Mutations in a designed minibinder against thymidylate kinase, one mutant at a time

The target was thymidylate kinase from Alicyclobacillaceae, the enzyme that transfers a phosphate from ATP to dTMP; the sequence used here may be one domain of it. The binder was a 69-residue minibinder built from three helices and the loops between them. All the structures discussed here are computed models, and every statement about better or worse binding is a prediction drawn from them, not a laboratory measurement.

Target sequence: MTGVFITFEGPDGAGKSTQVALLASRLQKACIRCITTREPGGTTISDKIRGILLDPHHREMTPRTEALLYAASRAQLVGEFIRPHLERGDVVICDRYVDASLAYQGALGLDRKELARLNHWATDGLEPLRTYLIDVPADVGLDRVRTRHSMYGVMDRIEERSIEYHEAVRRWFLGQAQTSPRYRVIDGTMPPEMVSEAIWRDVKSLLNL

Starting binder sequence: MRLRDRMSEENYRFFKRLVKIFRDVEGEDPEKIAYDTAYDLAHYFGFDEGDPNYVSFEEWLELVREVLR

Predicted structure:
Amino acid sequence: MTGVFITFEGPDGAGKSTQVALLASRLQKACIRCITTREPGGTTISDKIRGILLDPHHREMTPRTEALLYAASRAQLVGEFIRPHLERGDVVICDRYVDASLAYQGALGLDRKELARLNHWATDGLEPLRTYLIDVPADVGLDRVRTRHSMYGVMDRIEERSIEYHEAVRRWFLGQAQTSPRYRVIDGTMPPEMVSEAIWRDVKSLLNL
Amino acid sequence: MRLRDRMSEENYRFFKRLVKIFRDVEGEDPEKIAYDTAYDLAHYFGFDEGDPNYVSFEEWLELVREVLR
């Protein structure tokens, strides 16, 4: 595998999509082939699974069903999109990956060791070289999400969960970052351009630019 | 007052840059770009629901379309 696999993680409202777009733009200007994607979704099949997962009318969905559907969306995305691009030497930037399932479905009470085994199988063991954790306090992230929802009018099924749930997710990510060498914690409360500069500094080092 | 006139010059410059970056990275879809930028930026620019400067999605989308023209 000759490409570079980078993931972005963090709570809802952390600014991940903005930072993914800014990083892709910087790589393109440096003449580095890159492509972006996001989970759940990113293929025709994965997008249909995304529709099932995020529909606020699916309140009866069990935590196990949720975890399996995320893993299924991920398996299809890895096989159809991520691996082929990595094999061509591309930098692949993915907004959420396996760690999001450990954080979000683990916070529903599922055993994180079993979630890790499930997702290892679903992805055939594909791991990112770097994970950028865009960290904001859960209340800050939720305020940003509510601002978008006041403009757009829709929250997805996950975004509707309590502040306590989102704090548990954030806490798990921060704990993971303390022990995982591939993690870089980025202060997501900074202005977006400063967040982007911090990420770019690390990416340049990662890619020997 | 137009939405553009309710932004600082600094914020509007960043907004334009980001809209064009999304277009270049993900393709030209004004509604998707408006959705993605609203998700991350409206709060940052101070357009909160309880604020007298609140912005509708239609206003945001129209400004995205204007930048893409």

The site on the target was formed mainly by two helical stretches. One ran from Lys16 to Gln28 and offered small and nonpolar residues such as Ala21 and Leu22. The other ran from Asp143 to Tyr152 and combined the positive charges of Arg144 and Arg148 with the nonpolar surface of Met151. Thr36 and Arg38 on strands, and Pro191, Pro192 and Glu193 near the chain's end, completed it. In the starting model, binder helix 1 lay along the first stretch, with Phe14, Leu18, Ile21 and Phe22 packed there or on the nearby prolines. Binder helices 2 and 3 covered the second, where Ala38, Phe57 and Trp60 all met target Met151. Each mutant below was compared with the parent, meaning the best design up to that point.

The first mutant carried Tyr35Phe, in the middle of binder helix 2. It was entered as an improved binder by prediction, and it became the new parent. Tyr35 had hydrogen-bonded to target Arg148 while packing against Arg148 and Tyr152. Phe35 gave up the hydrogen bond and kept the packing. A likely reason is that a purely nonpolar ring suited this contact better than one carrying a hydroxyl.

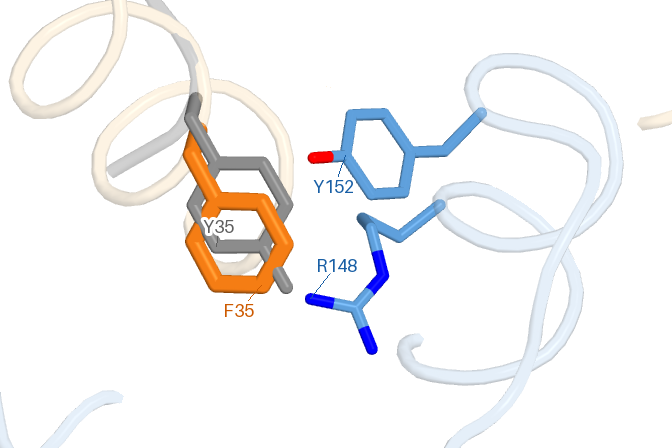
Close-up of Tyr35Phe near target Arg148 and Tyr152, with the old side chain in gray, the new one in orange and the target's residues in blue. Here and below, any dashes link polar atoms that lie close in one sampled model; the discussion ignores those that don't recur across predictions.

The next mutant carried Phe45Arg, near the end of helix 2. Its predicted binding fell far below that of the parent, which was kept. Phe45 had made no steady contact with the target, and the mutant's model was too uncertain to show what Arg45 did. The contacts therefore don't explain the loss. Phe45 may have helped hold the binder itself together, a role for which a charged side chain would be poorly suited.

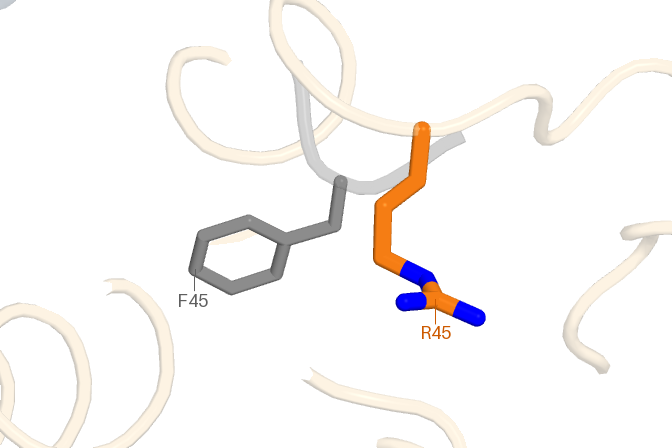
Close-up of Phe45Arg, with no target residue near enough to be drawn.

Two mutations came together in the next mutant: Leu18Tyr on helix 1 and Ala42Leu on helix 2. With both in place, the binder was predicted to hold the target much more loosely than the parent did, so neither was carried forward. Leu18 had packed on target Thr18 and Leu22, and Ala42 on Met151. No reliable model of the new contacts emerged. Both replacements were larger, so crowding is a possible cause, but the pair can't be separated.

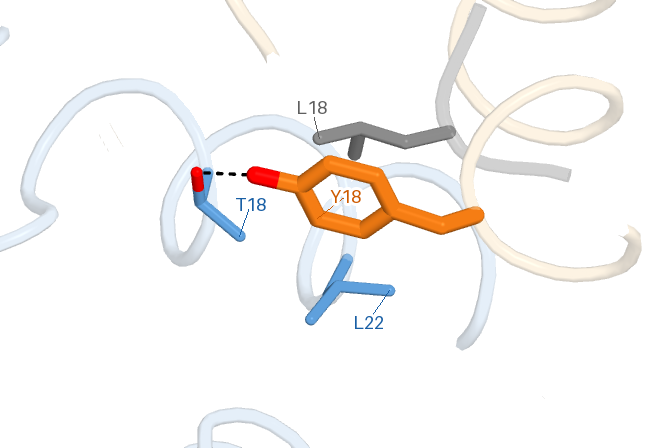
Close-up of Leu18Tyr near target Thr18 and Leu22.

Asp48His changed the loop after helix 2. The model predicted steady binding, about equal to the parent's, and the parent stayed. Asp48 had hydrogen-bonded to target Thr147, whereas His48 only grazed that residue. The simplest inference is that this hydrogen bond at the edge contributed little.

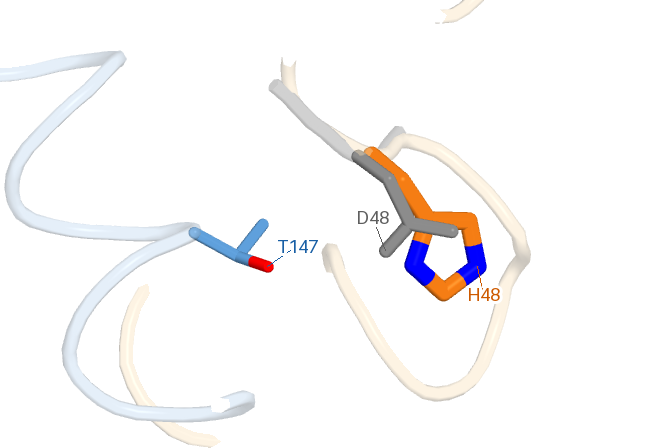
Close-up of Asp48His near target Thr147.

The next mutant combined Phe35Ile on helix 2 with Phe57Tyr on helix 3. The predicted outcome for engagement of the target was a loss, and the parent kept both phenylalanines. Ile35 still packed on target Tyr152 but no longer on Arg148. Tyr57 kept its packing on Met151 and Tyr152, while the hydrogen bond between the backbones of residue 57 and Met151 disappeared. Ala42 also lost its contact with Met151. Loss of the flat ring at position 35 may have mattered, though the two mutations weren't tested apart.

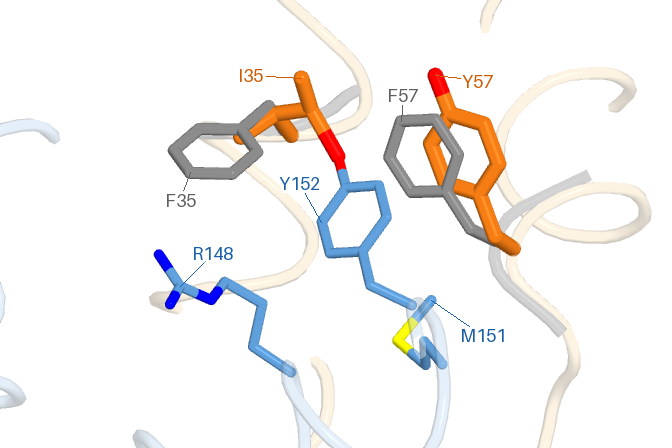
Close-up of Phe57Tyr and Phe35Ile near target Arg148, Met151 and Tyr152.

Asp36Tyr came next, beside Phe35 on helix 2. This mutant was entered as a far better binder by prediction, and it became the new parent. Asp36 had only brushed target Ser17 and Arg38, while Tyr36 packed firmly on both. Elsewhere, Phe14 gained contact with Leu22, and Glu26 gained contact with Ala21 and a hydrogen bond to Thr36. The larger aromatic side chain probably helped by covering surface that the short aspartate had left open.

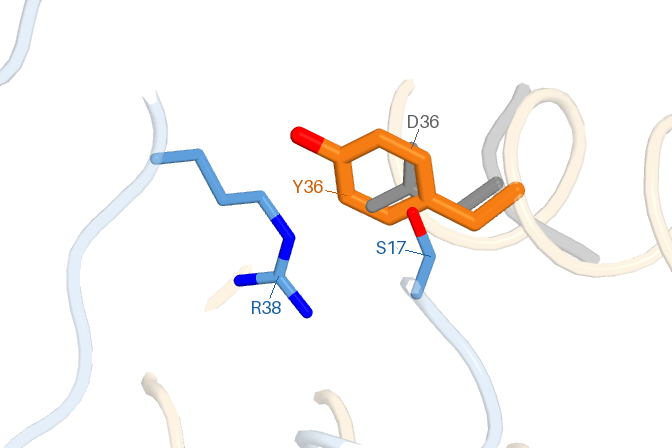
Close-up of Asp36Tyr near target Ser17 and Arg38.

His43Asp lay further along helix 2. Its predicted binding ran level with the parent's, and the parent was retained. His43 had packed on target Asp143, Arg144 and Thr147, of which Asp43 kept only Arg144. Tyr39 also lost its packing on Gly13. The attraction between a negative aspartate and a positive arginine may have made up for some of the lost contact.

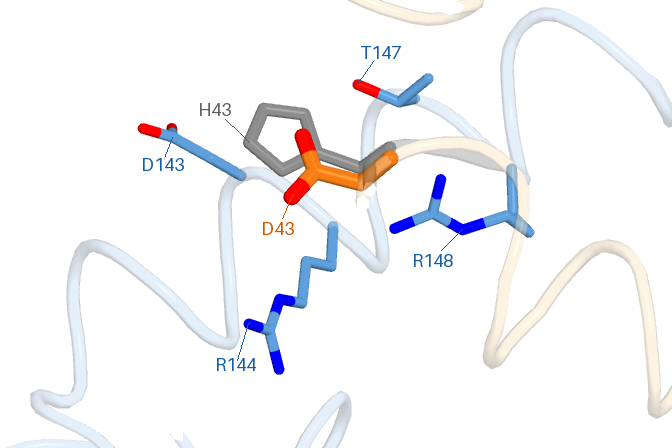
Close-up of His43Asp near target Asp143, Arg144, Thr147 and Arg148.

Glu26Asp, at the end of helix 1, was paired with Val55Ala in the loop before helix 3. After these mutations the binder was predicted to grip the target far more loosely than the parent did, and the parent was unchanged. Glu26 had packed on target Ala21 and Thr36, hydrogen-bonded to Thr36 and formed a salt bridge with Arg38. Asp26 kept only the hydrogen bond. Ala55 made little of the contact Val55 had made with Met151. Both new side chains were shorter, which probably cost reach, but the share due to each is unknown.

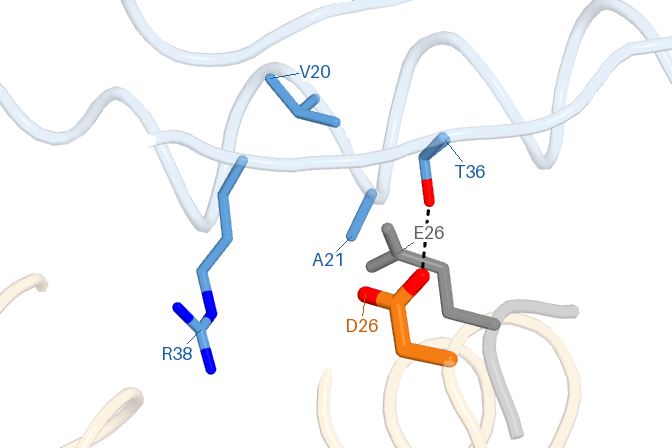
Close-up of Glu26Asp near target Val20, Ala21, Thr36 and Arg38.

Ala38Gly removed a single methyl group from helix 2. The model predicted much looser binding, and Ala38 stayed in the parent. Ala38 had packed on target Met151, which Gly38 hardly reached. Contacts from Phe14, Val25 and Glu26 on helix 1 were lost as well. Glycine also makes helices more flexible, which may be why so small a mutation had such wide effects.

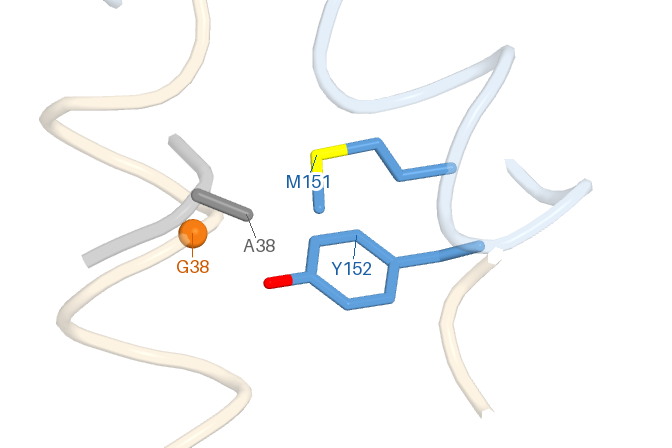
Close-up of Ala38Gly near target Met151 and Tyr152.

The next mutant joined Phe14Lys on helix 1 with Phe57Trp on helix 3. The predicted outcome was a large loss, and neither mutation was kept. Phe14 had packed on target Leu22 and Pro192, while Lys14 made no steady contact. Trp57 held the same packing on Met151 and Tyr152 as Phe57 had. The salt bridge between binder Arg17 and target Glu193 was also lost. A charged side chain is a poor match for a nonpolar patch, so Lys14 is the likelier culprit, but the pair doesn't prove it.

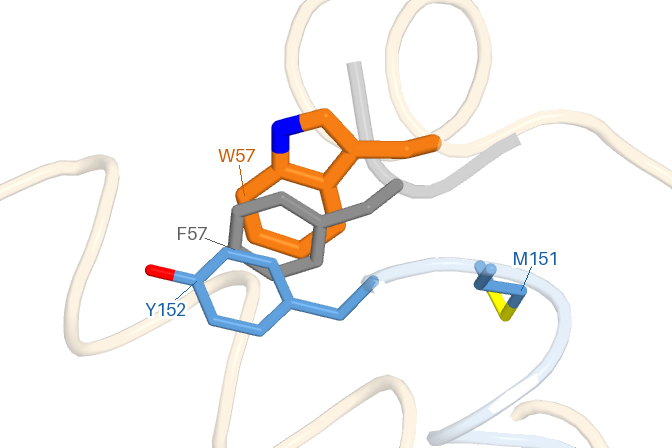
Close-up of Phe57Trp near target Met151 and Tyr152.

Glu26Leu on helix 1 and Glu49Trp in the loop after helix 2 were introduced together. The double mutant was entered as a far poorer binder by prediction, and the parent remained. Glu26 had supplied the hydrogen bond to target Thr36 and the salt bridge to Arg38, and Glu49 had packed on Ser150. The new complex wasn't modeled with enough confidence to read its contacts. Leucine can form neither polar interaction, which may account for part of the loss.

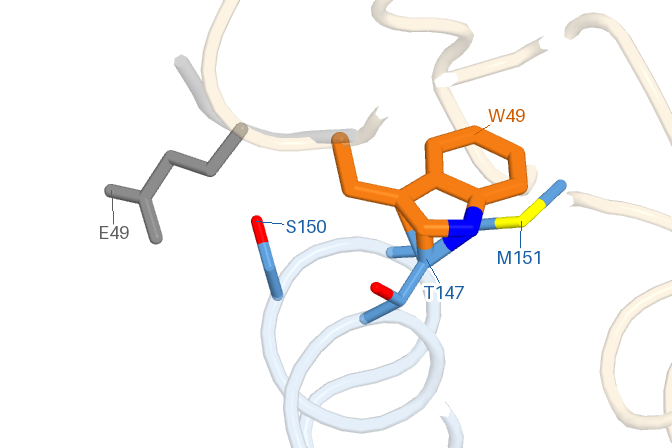
Close-up of Glu49Trp near target Thr147, Ser150 and Met151.

Trp60Ile lay on helix 3. Its predicted binding was far weaker than the parent's, and Trp60 was kept. Trp60 had packed on target Met151. The model of the mutant was too unsure to show what replaced that contact. Isoleucine is smaller and lacks an aromatic ring, so it probably covered the methionine less well.

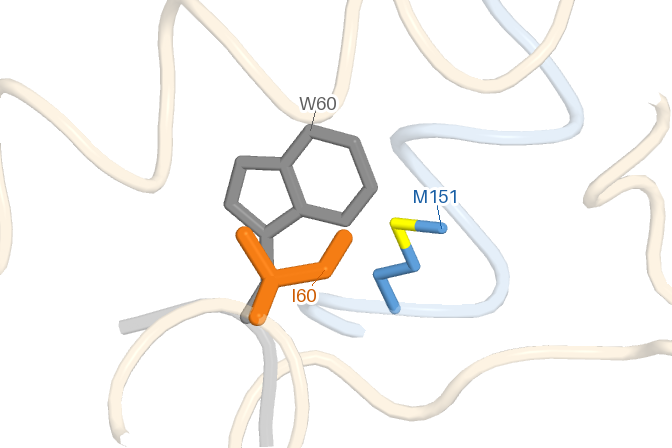
Close-up of Trp60Ile near target Met151.

Leu41Asp put a charge on helix 2. The binder was predicted to hold the target more loosely than the parent did, and the mutation was dropped. Leu41 had only skimmed target Pro192, while Asp41 formed a hydrogen bond to Thr18. Yet Phe14 lost Leu22, and Glu26 lost its packing on Ala21 and Thr36. One new hydrogen bond apparently didn't repay the loss of nonpolar character and of those contacts.

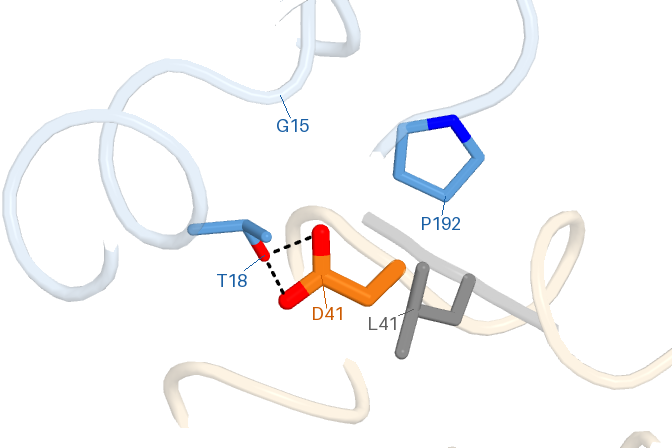
Close-up of Leu41Asp near target Gly15, Thr18 and Pro192.

Tyr39Arg on helix 2 was combined with Tyr54His in the loop before helix 3. The model predicted tighter binding, and this double mutant became the new parent. Tyr39 had hydrogen-bonded to the backbone of target Gly13 and packed on Gly13, Val145 and Arg148. Arg39 kept the last two contacts and hydrogen-bonded to Ser17, despite sitting near the like charge of Arg148. His54 still packed on Ser150 but lost Tyr54's hydrogen bond to that residue's backbone. The new bond to Ser17 may have helped, though this mutant alone can't divide the credit.

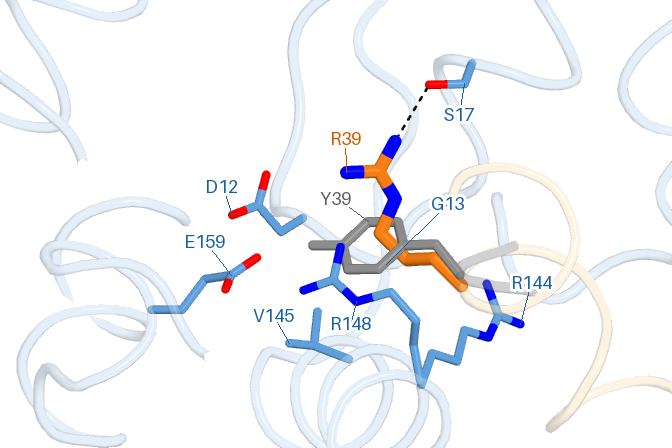
Close-up of Tyr39Arg near target Asp12, Gly13, Ser17, Arg144, Val145, Arg148 and Glu159.

His54Tyr then restored the original residue at position 54 while leaving Arg39 in place. The predicted outcome was no real change, and the parent kept His54. Tyr54 regained hydrogen bonds to the backbone of target Ser150 and Met151 and packed on both. Since either residue served about equally well, most of the preceding gain probably came from Tyr39Arg.

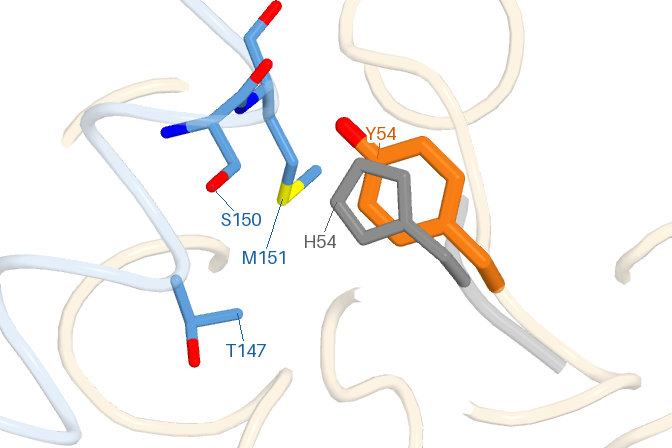
Close-up of His54Tyr near target Thr147, Ser150 and Met151.

Ala38Gly and His43Asp, each seen earlier alone, were now combined on helix 2. The pair was entered as an impaired binder by prediction, and the parent stood. Gly38 again barely met target Met151, and Asp43 kept Arg144 but lost Asp143. Tyr36 gained a hydrogen bond to Arg38, which evidently wasn't enough. Because His43Asp alone had changed little, the missing methyl group at position 38 is the likelier cause.

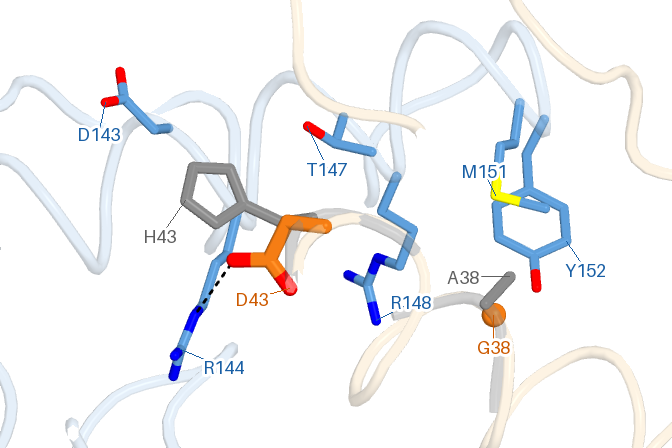
Close-up of His43Asp and Ala38Gly near target Asp143, Arg144, Thr147, Arg148, Met151 and Tyr152.

Glu26Phe returned to the end of helix 1. Its predicted binding dropped far below the parent's, and Glu26 was retained. Phe26 packed on target Ala21, Ala24 and Thr36, but the hydrogen bond to Thr36 and the salt bridge to Arg38 were gone. Tyr36 also lost its contact with Ser17. Added nonpolar contact probably couldn't replace the negative charge facing Arg38.

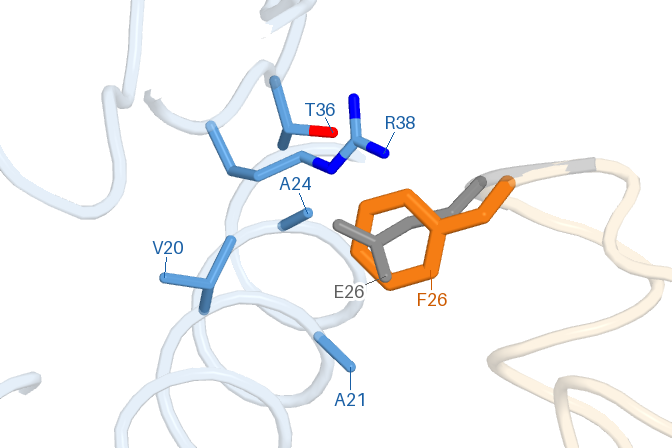
Close-up of Glu26Phe near target Val20, Ala21, Ala24, Thr36 and Arg38.

The best design overall was therefore the mutant that introduced Arg39 and His54, which also carried Phe35 and Tyr36 from earlier steps. It was predicted to bind far better than the starting design, and its interface was modeled with confidence.

Final binder sequence: MRLRDRMSEENYRFFKRLVKIFRDVEGEDPEKIAFYTARDLAHYFGFDEGDPNHVSFEEWLELVREVLR

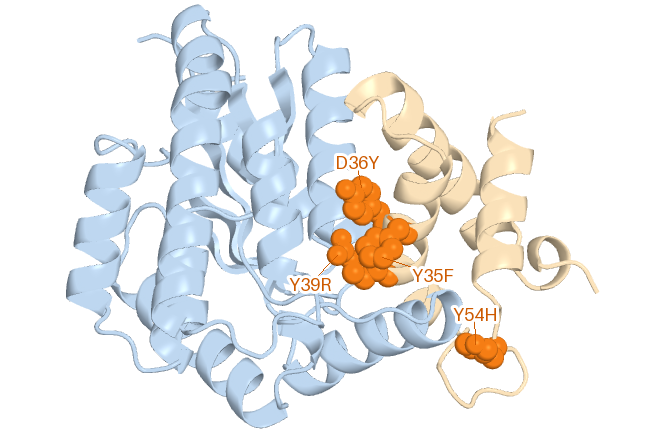
The whole final complex, with the target in pale blue, the binder in pale orange and the side chains that differ from the start as orange spheres.

Taken together, the predictions favor a binder that matches each part of this site with its own chemistry. Around target Met151 and Tyr152 they favor nonpolar side chains of the right size: Phe35, Ala38 and Trp60, and probably Phe57, whose replacements were tested only in pairs. Glycine at position 38 was unfavorable both times. Along target Leu22 and Pro192, Phe14 appears to belong, though the evidence against lysine there came from a double mutant.

Near target Arg38, the predictions favor Glu26, with its negative charge and full length, beside a broad aromatic at position 36. Leucine and aspartate at position 26 failed only in company, but phenylalanine failed alone. Arg39 looks useful for reaching Ser17, even close to Arg148. Positions 43, 48 and 54 tolerated substitution and seem to matter less. What the predictions advise against is a charge at position 41 or 45, even though neither residue made firm contact with the target in the parent.